# Side-chain swaps in an antibody Fv against a bacterial helix-turn-helix protein

The target was a bacterial DNA-binding helix-turn-helix (HTH) domain-containing protein.

Target sequence: MQLRDQLERLIEDLVARGVRYEEALGEFEKRFIAHVLTRAGGNLGKAAELLGMHRNTLSRKIAEHRLRRP

Starting Fv, with heavy chain (HC) and light chain (LC) each numbered sequentially: VH: EVQLVESGGGLVQPGGSLRLSCAASGFTISDFFIHWVRQAPGKGLEWVASIWSSVDVPSYADSVKGRFTISADTSKNTAYLQMNSLRAEDTAVYYCARSELSDGPGGTFFDYWGQGTLVTVSS VL: DIQMTQSPSSLSASVGDRVTITCRASQSISSYLAWYQQKPGKAPKLLIYSASSLQSGVPSRFSGSRSGTDFTLTISSLQPEDFATYYCQQNYEVPFTFGQGTKVEIK

Predicted structure:
Amino acid sequence: MQLRDQLERLIEDLVARGVRYEEALGEFEKRFIAHVLTRAGGNLGKAAELLGMHRNTLSRKIAEHRLRRP
Amino acid sequence: EVQLVESGGGLVQPGGSLRLSCAASGFTISDFFIHWVRQAPGKGLEWVASIWSSVDVPSYADSVKGRFTISADTSKNTAYLQMNSLRAEDTAVYYCARSELSDGPGGTFFDYWGQGTLVTVSS
Amino acid sequence: DIQMTQSPSSLSASVGDRVTITCRASQSISSYLAWYQQKPGKAPKLLIYSASSLQSGVPSRFSGSRSGTDFTLTISSLQPEDFATYYCQQNYEVPFTFGQGTKVEIK
């Protein structure tokens, strides 16, 4: 099954269940960041590079998603 | 005092299943990565699996993918390793260890380890 | 996967000797390297993180250094409690890999 088909099925399910748009985007971003950080051994600099964002941006998103205790 | 205690090891036949537990005290596992590292008798260390406990994001060594499942129950402050389809080459002492997110240039490190639990896979 | 080649596999030394163990990564891992000590029947213990930083509670006779992809653990004056097996580990990326170990024995 191609990634496009998998994504389409996910979106259909989210819409059918009435998941709010911002909640869906927030959870996706949180999970994507978490997976990249795990593959990068928890290193923020490497994870930021893999995500294509600045380290400061990644740190802010980590705090927003409560992926690390303040 | 930070402590990790493994349990659930034992003797099991090939193809069998076993679940290991890693009970944490002195810290909250949701703030850390939890790792399983194994050591076959007389051999070196081999990383098996990791989980970022707060978000339940696992990773696995190729040798165990599809057979082992790492999980965490933050309400019990405990991580688990479910081992299915066990093989003789899975025989090892299994350690759990922790690491934290790092802003530093050297990445993360396994600063505390449990005592290990022995898994023997034999006919 | 990143391979860690550790040398020597074993060595014999006397109390007071300076001991050097090396570990080579198959690609750049920056300073994402740790050194562990393991005594028989015990769990590994973290000695050095970030290639050269000494873990709290570890004696200052232990030190780590990096030159490119070559990493060195040095024990400046070997003590009786230092007879153990030593492992390097890269924590640059999954899968996290260990060197094969160096056993340090009494001469």

All structures and binding effects were calculated, and only experiments could confirm them.

1. Swapping HC valine 57 to isoleucine was computed to be favorable. Both side chains lay against Ala34, His35 and Thr38 on a target helix, while HC Val55 lost its contact with target Leu67. Isoleucine keeps valine's branching and adds a carbon, so it probably filled the same patch more fully. This mutant became the baseline.

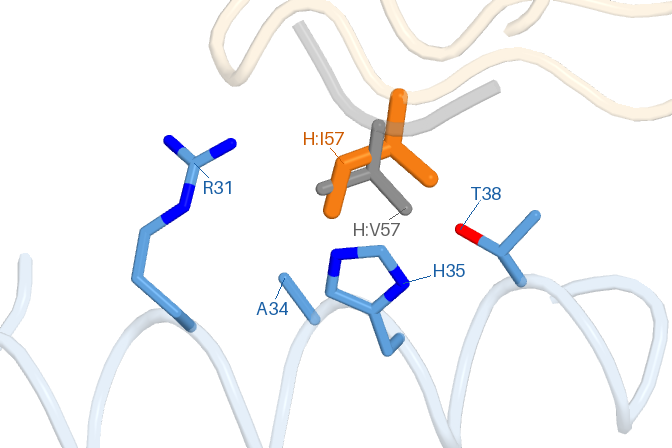
HC valine 57 to isoleucine, with the old side chain in gray, the new one in orange, and target Arg31, Ala34, His35 and Thr38 in blue. Each close-up shows one of several predicted models, with close polar atoms joined by dashes; the discussion ignores those that don't recur across predictions.

2. With HC phenylalanine 33 to asparagine, predicted affinity fell sharply. The ring had rested on target Gly42, whose lack of a side chain leaves the backbone open to a flat partner. A small polar amide may have covered it poorly, but the mutant could not be placed reliably on the target. The baseline was kept.

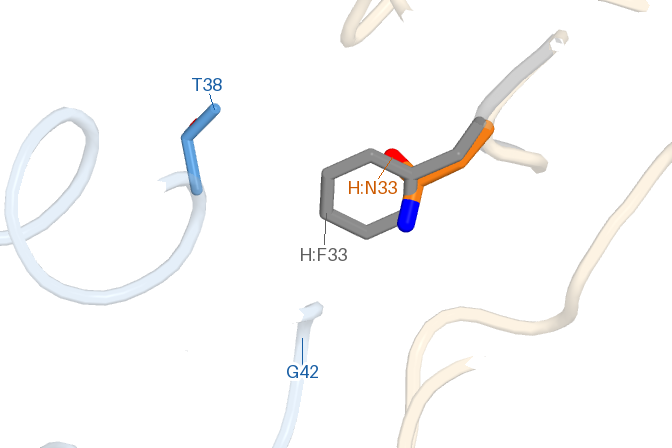
HC phenylalanine 33 to asparagine, overlaid on the earlier pose beside target Thr38 and Gly42.

3. HC serine 54 to arginine, leucine 101 to glycine and glycine 106 to phenylalanine were together computed to be strongly unfavorable. Of the original residues, only HC Leu101 had made steady contacts, with target Leu37, Gly42, Leu44 and Arg68. Removing that hydrophobic side chain was a plausible cause, although no dependable complex emerged and no swap could be singled out. All were discarded.

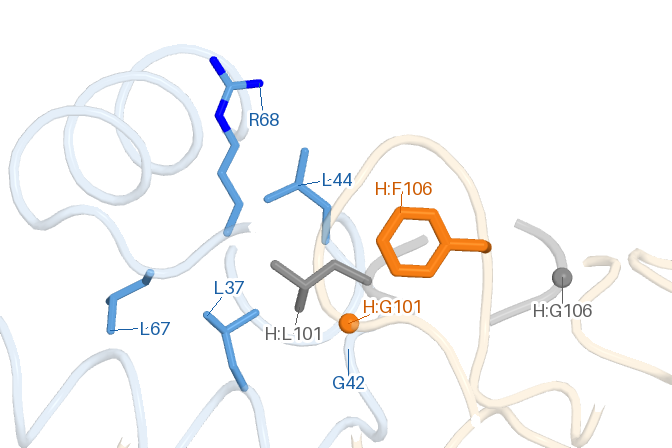
HC leucine 101 to glycine and glycine 106 to phenylalanine, with target Leu37, Gly42, Leu44, Leu67 and Arg68.

4. Combining HC aspartate 31 to valine, aspartate 56 to glutamate and threonine 108 to proline raised predicted affinity greatly. HC Asp31 had formed a salt bridge with target Arg69, whereas valine lay along Leu67, Arg68 and Arg69. Target Arg69 now met HC Phe32 and paired with HC Glu100, though it also neared the positive HC Arg98. HC Pro108 stayed against target Gly41 without threonine's hydrogen bond, and HC position 56 made no lasting contact in either form. Broader packing on the target's tail may have outweighed the losses, which included the LC Glu93 salt bridge to target Lys46 and the LC Phe96 contact with Gly41. All three swaps entered the baseline.

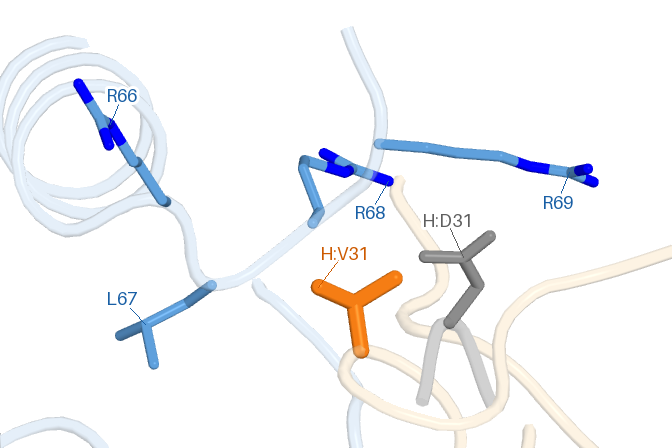
HC aspartate 31 to valine beside target Arg66, Leu67, Arg68 and Arg69.

5. HC serine 99 to threonine caused a large fall in predicted affinity. The serine had no stable contact with the target, and the mutant's binding position was uncertain, so the contacts offered no explanation. The baseline stood.

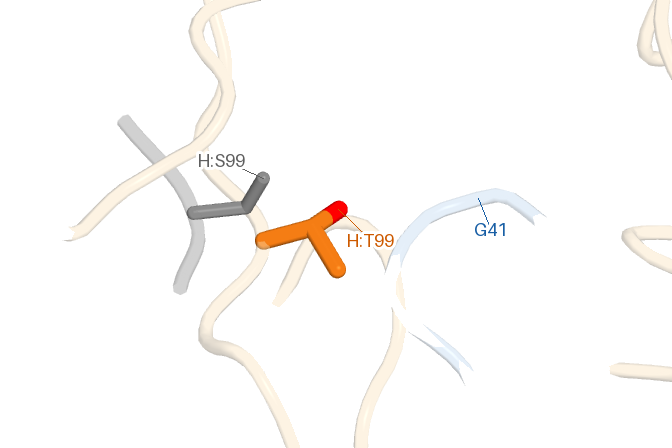
HC serine 99 to threonine, shown with target Gly41.

6. A mutant carrying HC tryptophan 52 to phenylalanine, LC asparagine 91 to arginine and LC tyrosine 92 to phenylalanine was computed to be favorable. The smaller ring of HC Phe52 still covered the nonpolar patch of target Ala34, Leu37 and Leu67. LC Arg91 grazed target Gly41, and LC Phe92 kept a backbone hydrogen bond to target Lys46 but no longer packed against it. HC Pro108 gained contacts with target Gly42 and Asn43, and LC Phe96 returned to Gly41, suggesting a closer fit around this loop. The swaps were carried forward together, their individual effects unresolved.

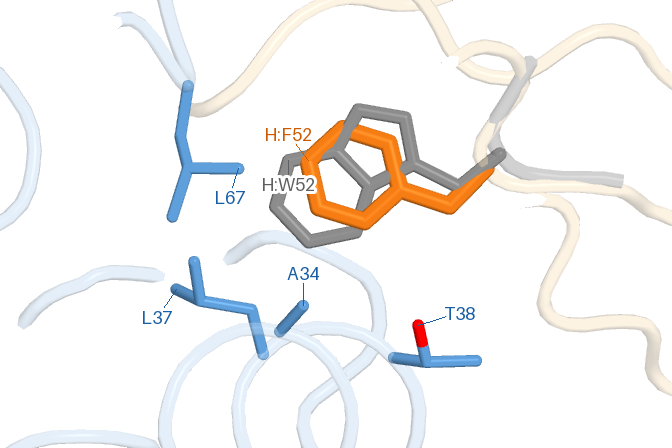
HC tryptophan 52 to phenylalanine with target Ala34, Leu37, Thr38 and Leu67.

7. After HC arginine 98 to isoleucine, HC serine 102 to leucine and LC tyrosine 32 to phenylalanine, predicted affinity fell steeply. HC Ile98 removed a like charge near target Arg69, HC Leu102 preserved the backbone hydrogen bonds to target Gly42 and Leu44, and HC Asp103 gained a salt bridge to target Arg55. However, target Asn43 lost both its hydrogen bond to LC Tyr32 and its contact with HC Pro108. Those losses, or leucine's bulk, may have outweighed the better charge pairing. The baseline was unchanged.

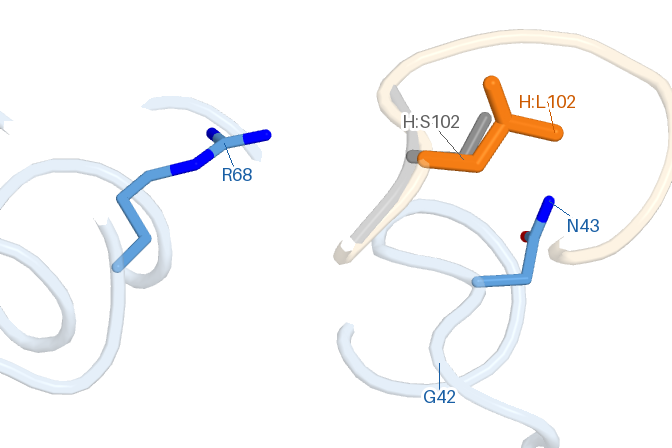
HC serine 102 to leucine near target Gly42, Asn43 and Arg68.

8. Reverting HC valine 31 to aspartate was computed to be highly unfavorable. Aspartate recovered its salt bridge to target Arg69 but gave up Leu67 and Arg68, and Arg69 lost its contacts with HC Phe32 and Glu100. This isolated one swap from mutant 4 and supported valine's contribution there. A nonpolar residue apparently served better by packing along the tail and leaving Arg69 free to pair elsewhere. HC Val31 was retained.

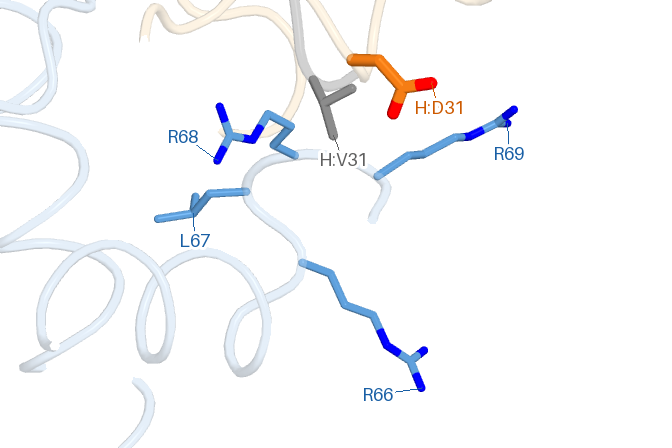
HC valine 31 to aspartate alongside target Arg66, Leu67, Arg68 and Arg69.

9. HC phenylalanine 32 to tyrosine, glutamate 100 to serine and serine 102 to asparagine jointly lowered predicted affinity by a wide margin. HC Tyr32 only brushed target Arg69, and neutral HC Ser100 could not maintain the salt bridge to it. HC Asn102 kept the backbone hydrogen bond to target Gly42 but merely rested against Leu44. New interactions of LC Arg91 with target Asn43 and LC Glu93 with target Lys46 seemingly did not compensate, and the mutant was dropped.

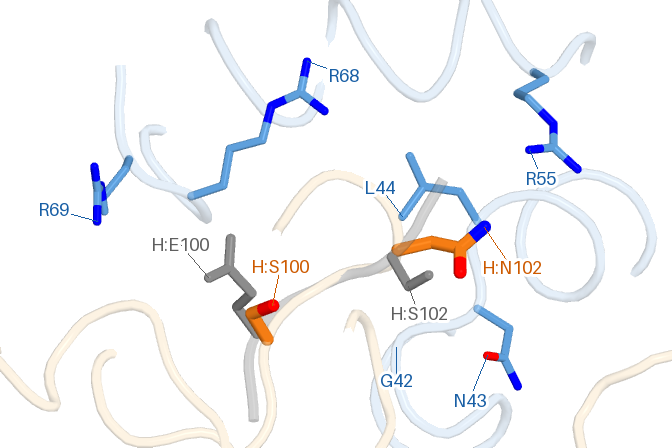
HC serine 102 to asparagine and glutamate 100 to serine, with target residues including Gly42, Leu44 and Arg69.

10. For HC valine 55 to serine, the computed effect was very unfavorable. The backbone hydrogen bond to target Arg31 survived, but packing against target Ala34 disappeared, as did the contact between HC Phe52 and target Leu37. Valine's methyl groups probably helped seat this loop on the nonpolar helix face in a way that a hydroxyl could not. Valine stayed in the baseline.

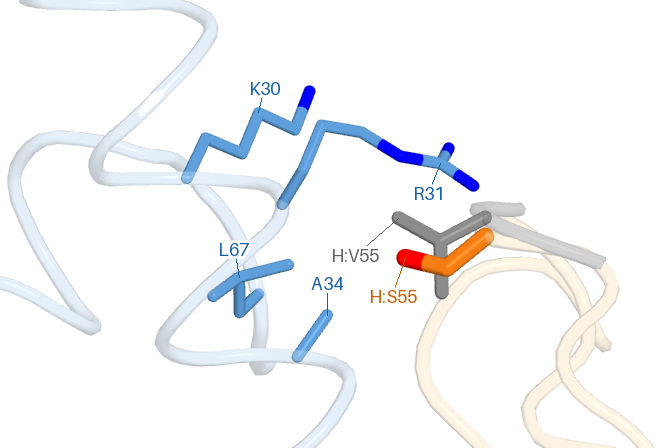
HC valine 55 to serine with target Lys30, Arg31, Ala34 and Leu67.

11. When HC serine 99 to threonine, HC phenylalanine 109 to tyrosine and LC valine 94 to leucine were combined, predicted affinity rose. Neither HC position contacted the target steadily before or after. LC Val94 had also lacked a steady contact in the baseline, while the longer leucine just reached target Thr38 and Arg39. HC Gly107 gained a backbone hydrogen bond to target Asn43. Because HC Thr99 alone had been computed to be strongly unfavorable in mutant 5, its effect appeared to depend on the surrounding sequence or to be offset by the other swaps. This mutant became the baseline.

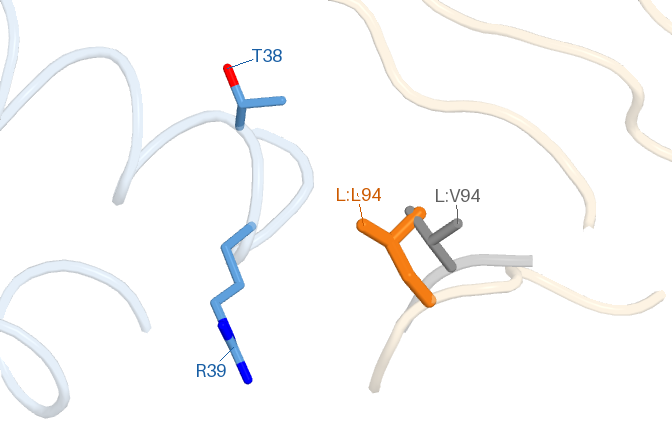
LC valine 94 to leucine beside target Thr38 and Arg39.

12. The set of HC glutamate 100 to aspartate, serine 102 to aspartate and glycine 106 to serine was computed to be markedly unfavorable. HC Asp100 still paired with target Arg69, but HC Asp102 lost the backbone hydrogen bonds to target Gly42 and Leu44, and HC Ser106 lost glycine's faint contact with Asn43. Backbone bonds from HC Leu101 to target Arg68, and from HC Gly104 and Gly107 to target Asn43, also vanished. The new charge may have unsettled the loop, though it was not tested alone. None of the swaps was kept.

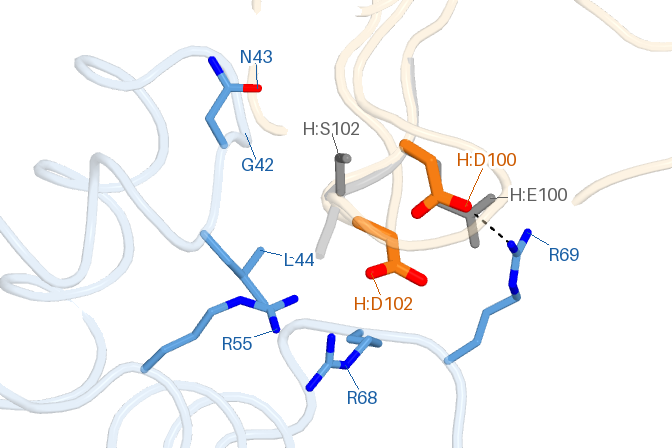
HC serine 102 to aspartate and glutamate 100 to aspartate, with target Gly42, Asn43, Leu44, Arg55, Arg68 and Arg69.

13. With HC phenylalanine 33 to tyrosine, isoleucine 57 to leucine and glycine 107 to asparagine, predicted affinity fell far below the baseline. HC Tyr33 formed hydrogen bonds with target Thr38 but left Gly42, HC Leu57 no longer reached Thr38, and HC Asn107 bonded to target Asn43 in place of glycine's backbone. HC Val55 gained target Lys30, but HC Phe52 and Leu101 lost target Leu37 and Ile62, respectively. The added hydrogen bonds seemed a poor exchange for this packing, and the baseline remained.

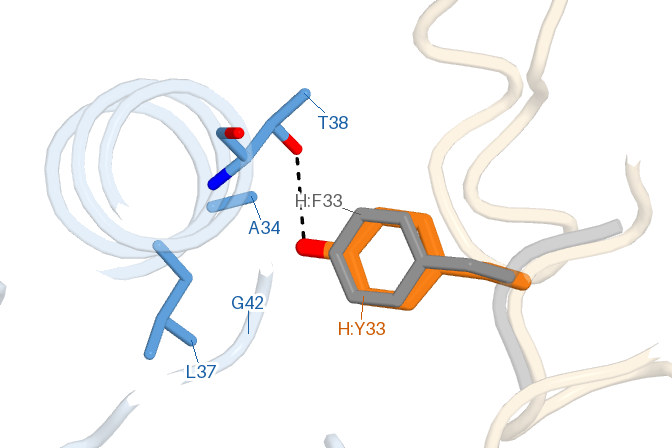
HC phenylalanine 33 to tyrosine near target Ala34, Leu37, Thr38 and Gly42.

14. Swapping HC phenylalanine 52 to tryptophan, serine 102 to aspartate and proline 108 to asparagine was computed to be strongly unfavorable. Tryptophan met the same target residues as phenylalanine. HC Asp102 again lacked the backbone bonds to target Gly42 and Leu44, and HC Asn108 traded proline's packing across target Gly41, Gly42 and Asn43 for a hydrogen bond to Gly41. HC Phe33 also came away from target Thr38 and Gly42. These changes suggested a poorer fit at the target's glycine loop, despite a restored salt bridge from LC Glu93 to target Lys46. The mutant was set aside.

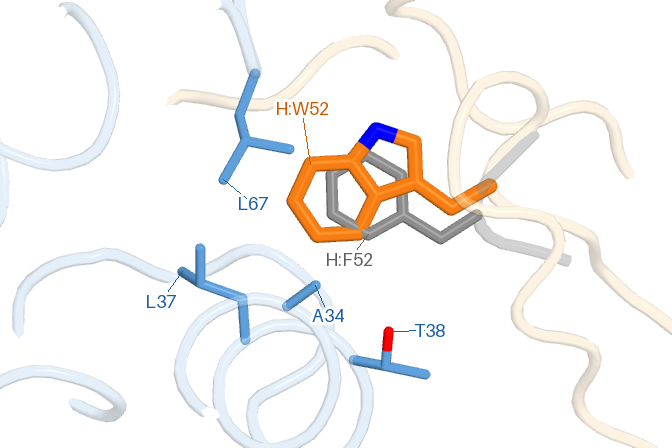
HC phenylalanine 52 to tryptophan with target Ala34, Leu37, Thr38 and Leu67.

15. HC valine 31 to tyrosine, leucine 101 to glutamine and serine 102 to valine together lowered predicted affinity. HC Tyr31 reached target Pro70 but left Leu67. HC Gln101 bonded to the backbone of target Leu67, giving up leucine's contacts with Leu37, Gly42, Leu44, Ile62 and Arg68. The loop appeared to slip by a residue: HC Val102 lost serine's backbone bonds and packed against target Leu37, Ile62 and Arg68, while HC Asp103 took over the bond to Gly42. This partial replacement may explain why the fall was not larger. The baseline was retained.

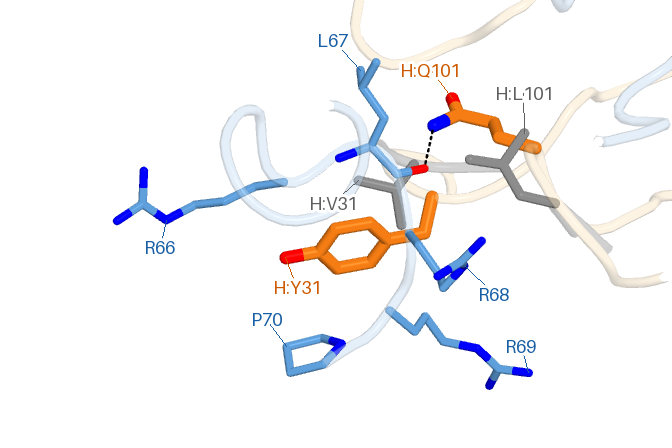
HC leucine 101 to glutamine and valine 31 to tyrosine, with the old binder overlaid on the new pose beside target Arg66 through Pro70.

Mutant 11 was the best design overall, with a confidently modelled interface and predicted affinity far above that of the starting Fv. It carried HC Val31, Phe52, Glu56, Ile57, Thr99, Pro108 and Tyr109, and LC Arg91, Phe92 and Leu94.

Final sequence: VH: EVQLVESGGGLVQPGGSLRLSCAASGFTISVFFIHWVRQAPGKGLEWVASIFSSVEIPSYADSVKGRFTISADTSKNTAYLQMNSLRAEDTAVYYCARTELSDGPGGPYFDYWGQGTLVTVSS VL: DIQMTQSPSSLSASVGDRVTITCRASQSISSYLAWYQQKPGKAPKLLIYSASSLQSGVPSRFSGSRSGTDFTLTISSLQPEDFATYYCQQRFELPFTFGQGTKVEIK

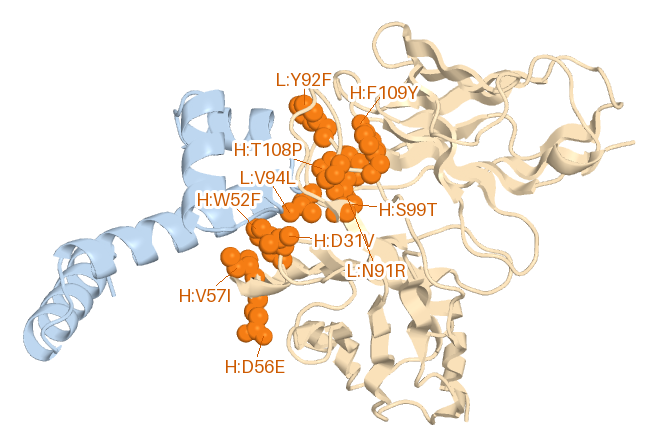
The final complex, with the target in pale blue, the binder in pale orange and side chains that differ from the start as orange spheres.

Against this target, the predictions favored nonpolar cover of the helix face around Ala34, Leu37 and Thr38, supplied by HC Phe33, an aromatic ring at HC 52, HC Val55 and HC Ile57. On the target's basic tail, they favored valine over aspartate at HC 31, leaving target Arg69 to HC Phe32 and Glu100. Single swaps supported the choices at HC 31, 33, 55 and 57.

Around the target loop from Gly41 to Asn43 and the adjoining Leu44, the evidence came mainly from combined swaps. The favored designs had a hydrophobic leucine at HC 101, a small neutral serine at HC 102 pairing backbone to backbone, proline at HC 108, and LC Tyr32 against Asn43. The predictions argued against replacing the nonpolar anchors with small or polar residues, placing aspartate at HC 102, or gaining a hydrogen bond or salt bridge at the expense of packing.